Student: Our target is a BPL/LPL catalytic domain-containing protein from Sphingobacterium: MGQSLITLERVASTNDYFKDNLSKFKPQDEGSAILAVEQFAGKGQRGNIWTSEPGKNITTSILLYPHFLAINQQFSLSCAISLGIFNWIKTKTDQKVHIKWPNDIYVNDEKIAGILIENNIKGYQIATSIIGIGINVNQINFENSNHITSLRSITGVNEPYVIADLAQELYVFLDMEYKRLQNGDHEKQLIAYNQHLFRKDEWRKYKVHEEEMIGKIIEVHANGLLQIEIENELNEFSLQEIRYIL

The starting design is a 68-residue minibinder: MRETLKELADKYGVDVERVEDGFEFWPKGNADLSSLTLEVEFDDDVDDEDNVDWDVAELALESLSRYR

Predicted starting complex, target first:
Amino acid sequence: MGQSLITLERVASTNDYFKDNLSKFKPQDEGSAILAVEQFAGKGQRGNIWTSEPGKNITTSILLYPHFLAINQQFSLSCAISLGIFNWIKTKTDQKVHIKWPNDIYVNDEKIAGILIENNIKGYQIATSIIGIGINVNQINFENSNHITSLRSITGVNEPYVIADLAQELYVFLDMEYKRLQNGDHEKQLIAYNQHLFRKDEWRKYKVHEEEMIGKIIEVHANGLLQIEIENELNEFSLQEIRYIL
Amino acid sequence: MRETLKELADKYGVDVERVEDGFEFWPKGNADLSSLTLEVEFDDDVDDEDNVDWDVAELALESLSRYR
């Protein structure tokens, strides 16, 4: 991943750049990456917008051709990408790093990274997968900052990180997990995902069908559902059915 | 009478929109987490949904709905 890197000073969305230019890429271009200094209209416009100060953070997209995956194995890809980011961030800090189901990385109780996966299905195959990743690196001031952090904020370093160098490190970690997935290691990856799951085994508040409830996260299953104990009963939820109360 | 793709997507809590080469799906309220495009070869002489493989569509929607 990242051996073919396109660096853009300014783009609407790095994911949309791949989508709009997809006919120019072939399966041999797998792992091609885009790194943007500024992204001004992130794909999340339909719900939430990923925004960052220009030049401060990692804003990248990676093109994959995961033909070895079945359509119902989409969560295995998300799990592998999450682990790649988790493992990389672990090399930067001794603070507690967690995976917040399904696609966020937290340091302590604050979000440091988010993932957007856009799959293209042709026939019974995932023909392409566009992996959008945002990681807060040098930014230290966040509007509505209660649950957002960055590498610079958690490490306290005086000199800003070099974004391009960090992105190249990140691509190595992502490539390692993607190769493990290609080699059939998805069960071991799910175990690791669950070992680092945010709020695992903690009694916390959640919103279930518009009601606040106290629950304990047990694990995420291979099909991507979250298992939570509520009132001594085990329940499985999709993201649609449950929200974290932070 | 067969249900529309929108009606099927609504059952899974997923929104749908026609795009140039098929139909794009995303979880309602969580489009910033995941999306999926089902490629369809459109024909001007028939309805857009005539060439949808409904077994593939349902499999894809079921998988995507777990992110919603």

How does it sit?

Tutor: The binder's third strand pairs, backbone to backbone, with the target strand running from Ile117 to Ile121. Its second strand faces target Lys19, Lys43 and Arg46, its second helix lies against target Ile71 and Tyr124, and its tail reaches target Leu225 and Gln240. All structures and binding effects here are computed, with nothing measured at the bench.

Student: The first round is E24R+E39D. On the second strand, Glu24 forms salt bridges with target Lys19, Lys43 and Arg46; on the third, Glu39 contacts target Asn120, Ile121 and Lys122. Does the variant retain, exceed or fall short of the starting design's binding?

Tutor: It is predicted to fall short, so the start stays. The variant can't be placed reliably on the target. Arginine facing three positive side chains is a plausible cause, but the two replacements aren't separated.

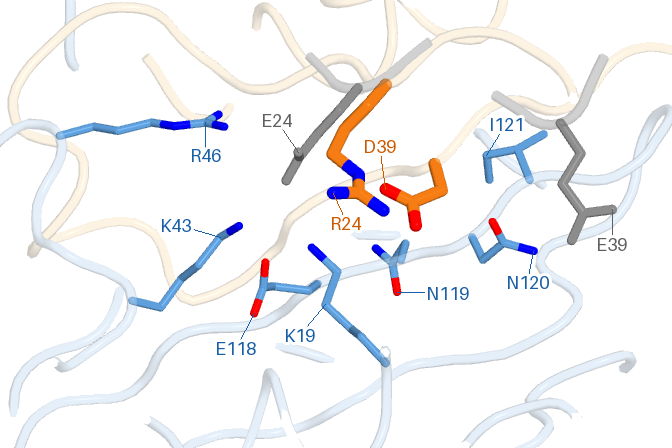
E24R+E39D is laid onto the earlier pose near target Lys19, Lys43, Arg46 and Asn120, with old side chains gray, new ones orange and target residues blue. The close-ups each come from a single predicted structure, whose polar contacts are dashed; some don't hold up in repeat predictions, and the text doesn't count them.

Student: Loop residue Asn30 rests against target Leu239. Is N30F bad news for binding?

Tutor: No, the prediction is neutral, and Asn30 stays. The phenylalanine only grazes target Arg46, so it probably buries too little surface to help.

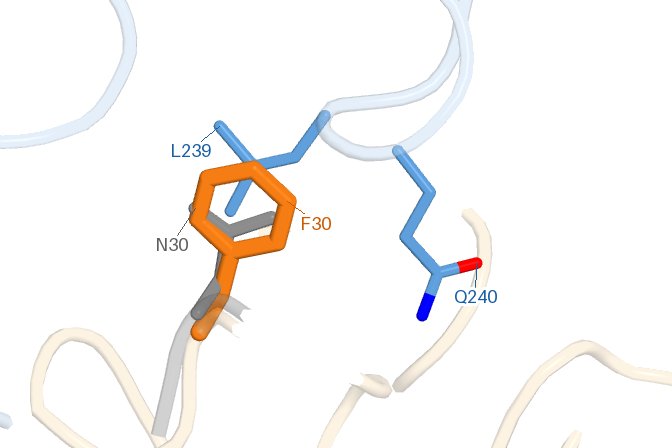
N30F is shown with target Leu239 and Gln240.

Student: In the tail, Arg66 lies against target Asn223 and Leu225. What affinity change is expected for R66P?

Tutor: A large predicted increase, making this the best design so far. Pro66 meets target Gly224 and forms a backbone hydrogen bond with target Leu239. Binder Tyr67 gains hydrogen bonds to target Ser78 and Asn103, though some other contacts go. Proline restricts the backbone, so it may hold the tail in a shape that fits.

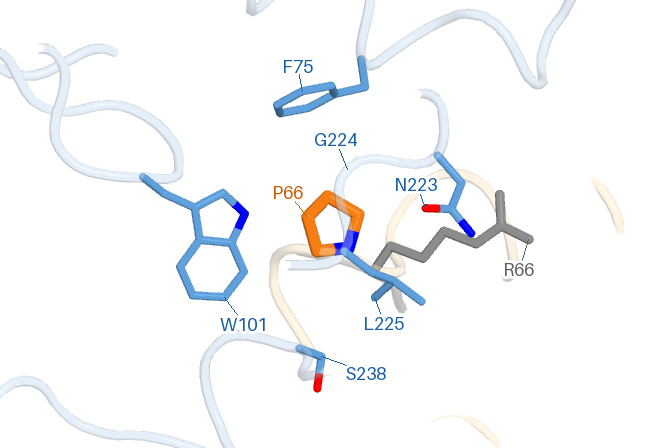
R66P is shown with target Asn223, Gly224 and Leu225.

Student: Leu36, on the third strand, touches target Asn119 and Ile121. Is L36F likely to strengthen binding?

Tutor: No, it is predicted to be neutral and isn't kept. Phenylalanine touches the same two residues, suggesting that the larger hydrophobic group fits but adds little.

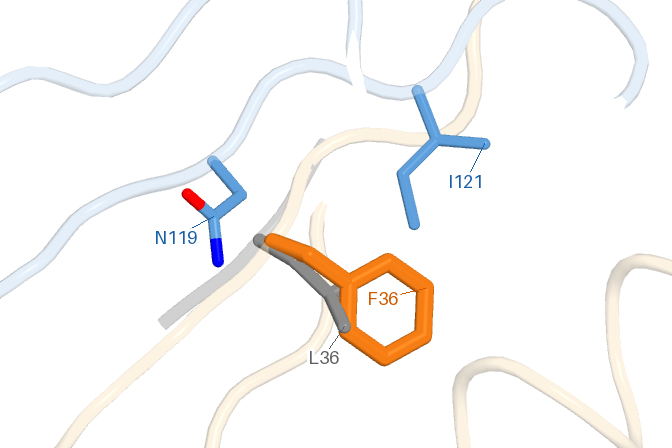
L36F is shown with target Asn119 and Ile121.

Student: Ala60, in the second helix, just brushes target Ile71 and Ile121. What does A60G do to affinity?

Tutor: It lowers the predicted affinity. Glycine brushes the same residues, so local contacts don't explain the drop. Its flexibility may destabilize the helix, whereas alanine favors helical structure.

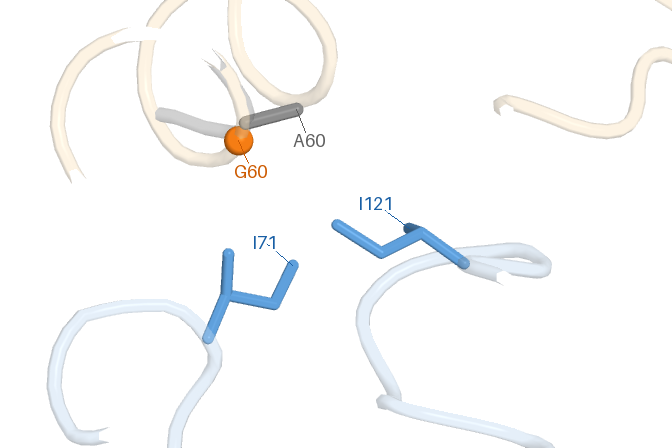
A60G is shown with target Ile71 and Ile121.

Student: Second-strand Trp26 leans on target Arg46. Third-strand Ser35 pairs with the target backbone at Ile117 and Asn119 and hydrogen-bonds to target Glu118. Would W26D+S35D lose grip?

Tutor: Yes, its modelled grip loosens greatly. Asp26 makes no lasting contact, and Asp35 puts a negative charge beside target Glu118. Lost aromatic packing and charge repulsion could both contribute.

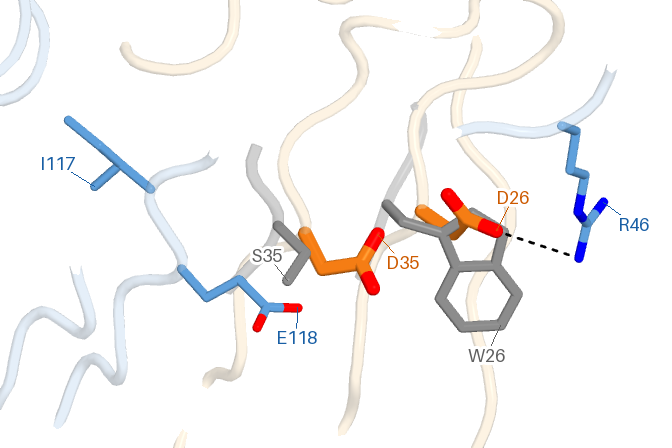
W26D+S35D is shown with target Arg46, Ile117 and Glu118.

Student: Ser65, in the tail, skims target Asn223, Leu225 and Ser238. Does S65W match, exceed or fall short of the best design so far?

Tutor: Its predicted binding falls short. Tryptophan settles against target Gln240, but binder Pro66 leaves target Gly224, and binder Lys28 and Leu33 each lose a hydrogen bond. Making room for the bulky ring may cost more than the new contacts return.

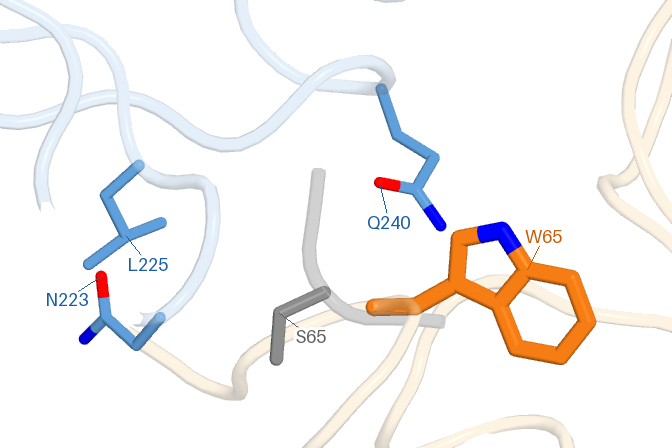
S65W is shown with target Asn223, Leu225 and Gln240.

Student: Thr37, on the third strand, makes backbone hydrogen bonds with target Asn119 and Ile121. Is T37K bad news?

Tutor: No, computed binding is about the same, and Thr37 stays. Lysine preserves both pairings, probably because they depend on the main chain.

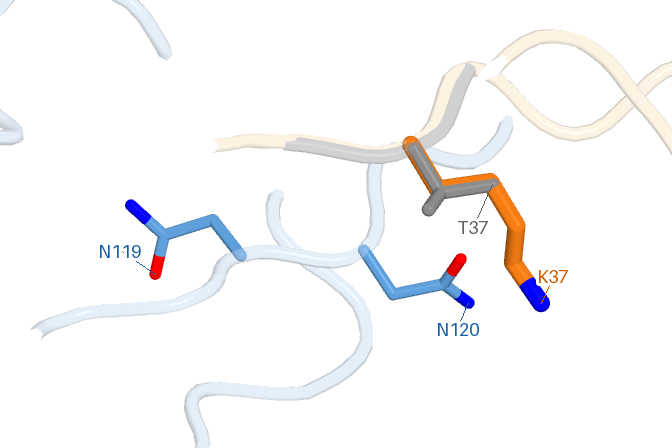
T37K is shown with target Asn119 and Asn120.

Student: First-strand Glu17 forms a salt bridge with target Arg46, and third-strand Leu38 presses on target Ile121. What change is expected for E17D+L38V?

Tutor: A large decrease in predicted affinity. Asp17 has no stable partner, and although Val38 still reaches target Ile121, the binder shifts and its strand pairing changes. Both side chains are shorter, and either could be responsible.

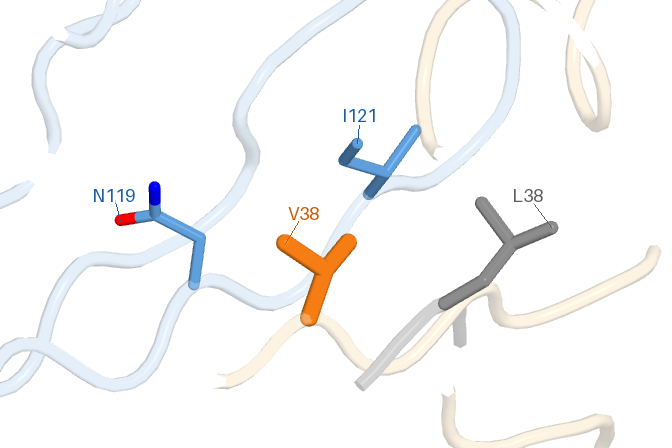
L38V is shown with target Asn119 and Ile121, the old binder laid onto the new pose.

Student: L38A alone changes that same contact with target Ile121. Is it likely to strengthen binding?

Tutor: No, it is predicted to weaken binding sharply. Alanine scarcely reaches target Asn119 and Ile121, and the binder shifts again. Leucine's length and hydrophobic bulk seem to help keep the paired strands aligned.

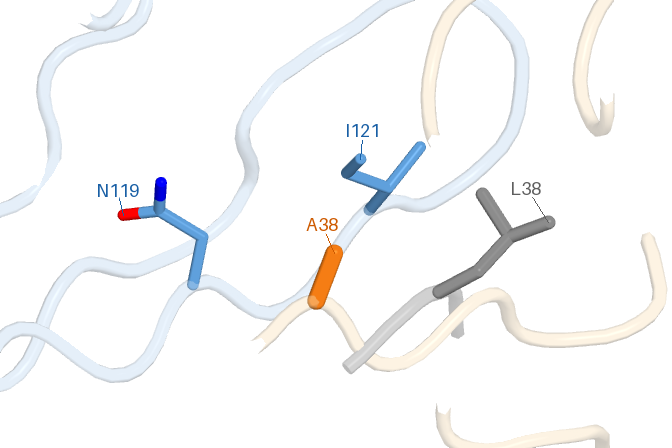
L38A is shown with target Asn119 and Ile121, the old binder laid onto the new pose.

Student: Leu59, in the second helix, sits against target Ile71 and Tyr124. What does L59I do to affinity?

Tutor: Nothing meaningful; predicted affinity holds steady, and Leu59 stays. Isoleucine keeps both contacts, so this patch apparently accepts either shape.

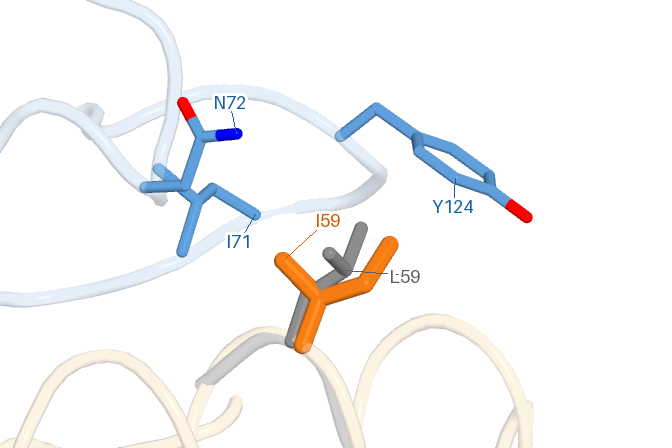
L59I is shown with target Ile71, Asn72 and Tyr124.

Student: Ser34, on the third strand, hydrogen-bonds to target Gln74 and the backbone of target Ile117. Would S34I lose grip?

Tutor: No, its modelled grip tightens, and S34I joins R66P in the best design so far. Isoleucine packs against those same two residues, and binder Glu24 gains a salt bridge with target Lys43. Burying a nonpolar side chain may be worth more here than hydrogen bonds that water could also supply.

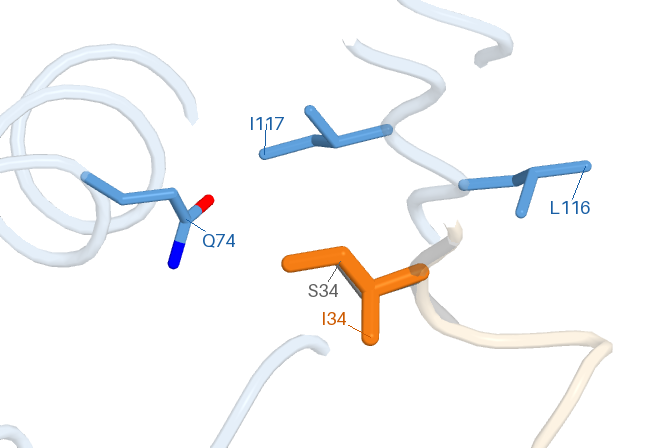
S34I is shown with target Gln74, Leu116 and Ile117.

Student: I34E+T37S changes that isoleucine against target Gln74 and Ile117, plus the threonine paired with target Asn119 and Ile121. Does it retain, exceed or fall short of the current binding?

Tutor: It falls far short in the prediction. Glu34 touches target Ile117 and bonds to its backbone but misses target Gln74. Ser37 keeps the pairing and adds a hydrogen bond to target Asn120. Binder Glu17 and Glu24 each lose a salt bridge. Partly burying a charge at position 34 may be costly, though serine also favors strands less than threonine does.

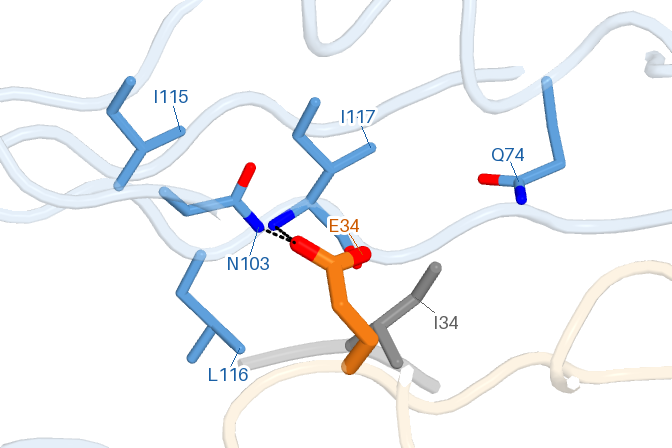
I34E is shown with target Gln74, Asn103 and Ile117.

Student: E17M+I34R replaces the same isoleucine and the glutamate bridging to target Arg46. Is that bad news?

Tutor: Yes, predicted binding suffers. Met17 finds no lasting contact, while Arg34 touches target Ile117 and bonds to its backbone without packing on target Gln74. The lost salt bridge, the charge at position 34, or both could explain it.

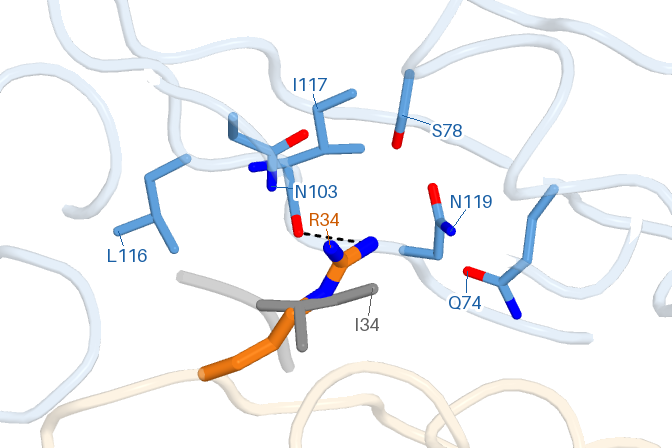
I34R is shown with target Gln74, Ser78 and Ile117.

Student: Ser35 pairs with the target strand and hydrogen-bonds to its Glu118, while Tyr67 in the tail now rests on target Pro102. What change is expected for S35I+Y67M?

Tutor: An increase in predicted affinity, so both replacements enter the best design so far. Ile35 keeps the backbone pairing and packs against target Glu118, while Met67 has no consistent contact. Binder Pro27 also meets target Leu239 and Gln240. Isoleucine's preference for strands may help, but this round alone can't divide the credit.

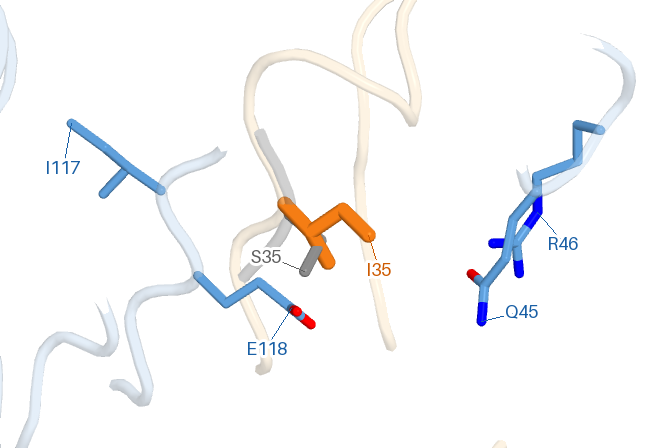
S35I is shown with target Arg46, Ile117 and Glu118.

Student: I35S removes that isoleucine from beside target Glu118 while leaving Met67. Is it likely to strengthen binding?

Tutor: No, modelled binding is much weaker. Serine recovers its hydrogen bond to target Glu118, but binder Pro27 loses its new contacts. This isolates position 35 and suggests that Ile35 drives the previous gain, perhaps by packing better and steadying the strand.

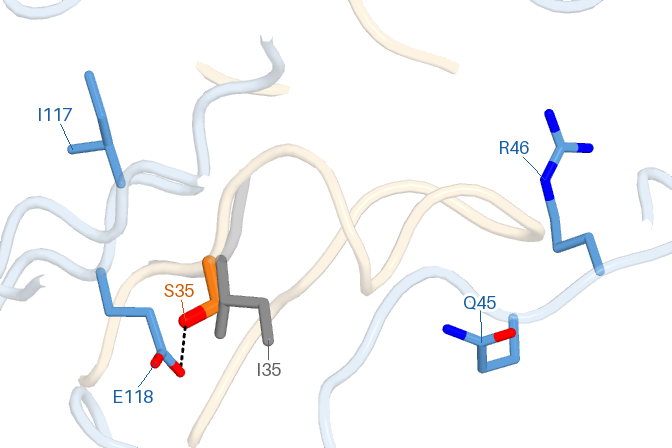
I35S is shown with target Arg46, Ile117 and Glu118.

Student: Leu33, in the loop before the third strand, nestles against target Pro102 and Leu239 and pairs with the backbone of target Ile117. What does L33D do to affinity?

Tutor: It lowers the predicted affinity greatly. The binder shifts, leaving Asp33 only skimming the target loop from Lys43 to Gly47. A carboxylate is probably a poor fit for the nonpolar spot that leucine fills.

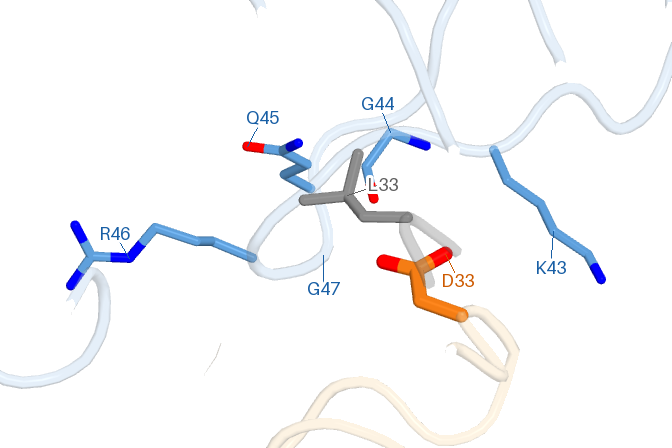
L33D is shown with target Lys43 through Gly47, the old binder laid onto the new pose.

Student: Leu36 still lies against target Asn119 and Ile121. Would L36R lose grip?

Tutor: Yes, its predicted grip loosens greatly, so leucine stays. No reliable pose emerges, leaving the new contacts unknown. Since phenylalanine is tolerated here, charge is a likelier problem than size alone.

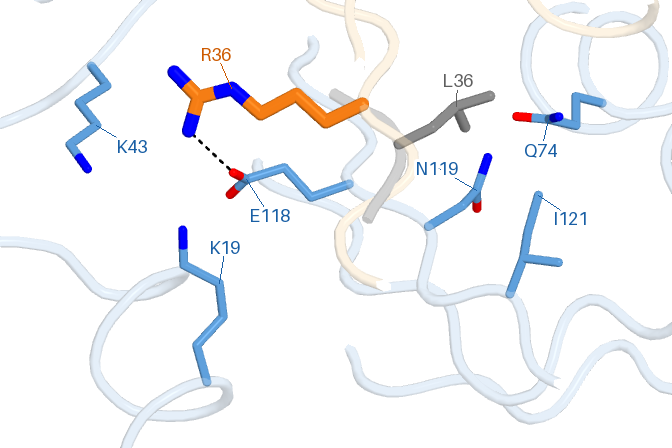
L36R is shown with target Glu118, Asn119 and Ile121.

Student: Which design comes out best overall?

Tutor: The one carrying S34I+S35I+R66P+Y67M, predicted to bind far better than the start, with a confidently modelled interface: MRETLKELADKYGVDVERVEDGFEFWPKGNADLIILTLEVEFDDDVDDEDNVDWDVAELALESLSPMR

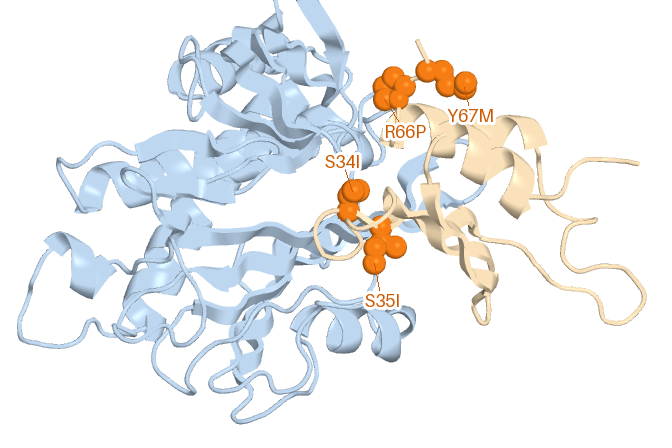
The final complex shows the target in pale blue and the binder in pale orange, with the side chains of S34I+S35I+R66P+Y67M as orange spheres.

Student: So what does this target want from a binder?

Tutor: The predictions favor a strand paired with target Ile117 to Ile121, supported by hydrophobic side chains. On the binder, that means leucine at 33, isoleucine over serine at 34 and 35, leucine or phenylalanine at 36, and leucine's full reach at 38. They also favor proline at 66 in the tail and alanine over glycine at 60 in the helix. Positions 30, 37 and 59 each tolerate the single replacement tried, and Met67 shows no benefit of its own.

Binder Glu17, Glu24 and Trp26 complement the positive patch around target Arg46 and look worth keeping, although each is only replaced alongside another residue. The predictions argue against aspartate at 33, arginine at 36, alanine at 38 and tryptophan at 65. With less certainty, because the evidence comes from paired replacements, they also favor keeping charge away from 34 and 35.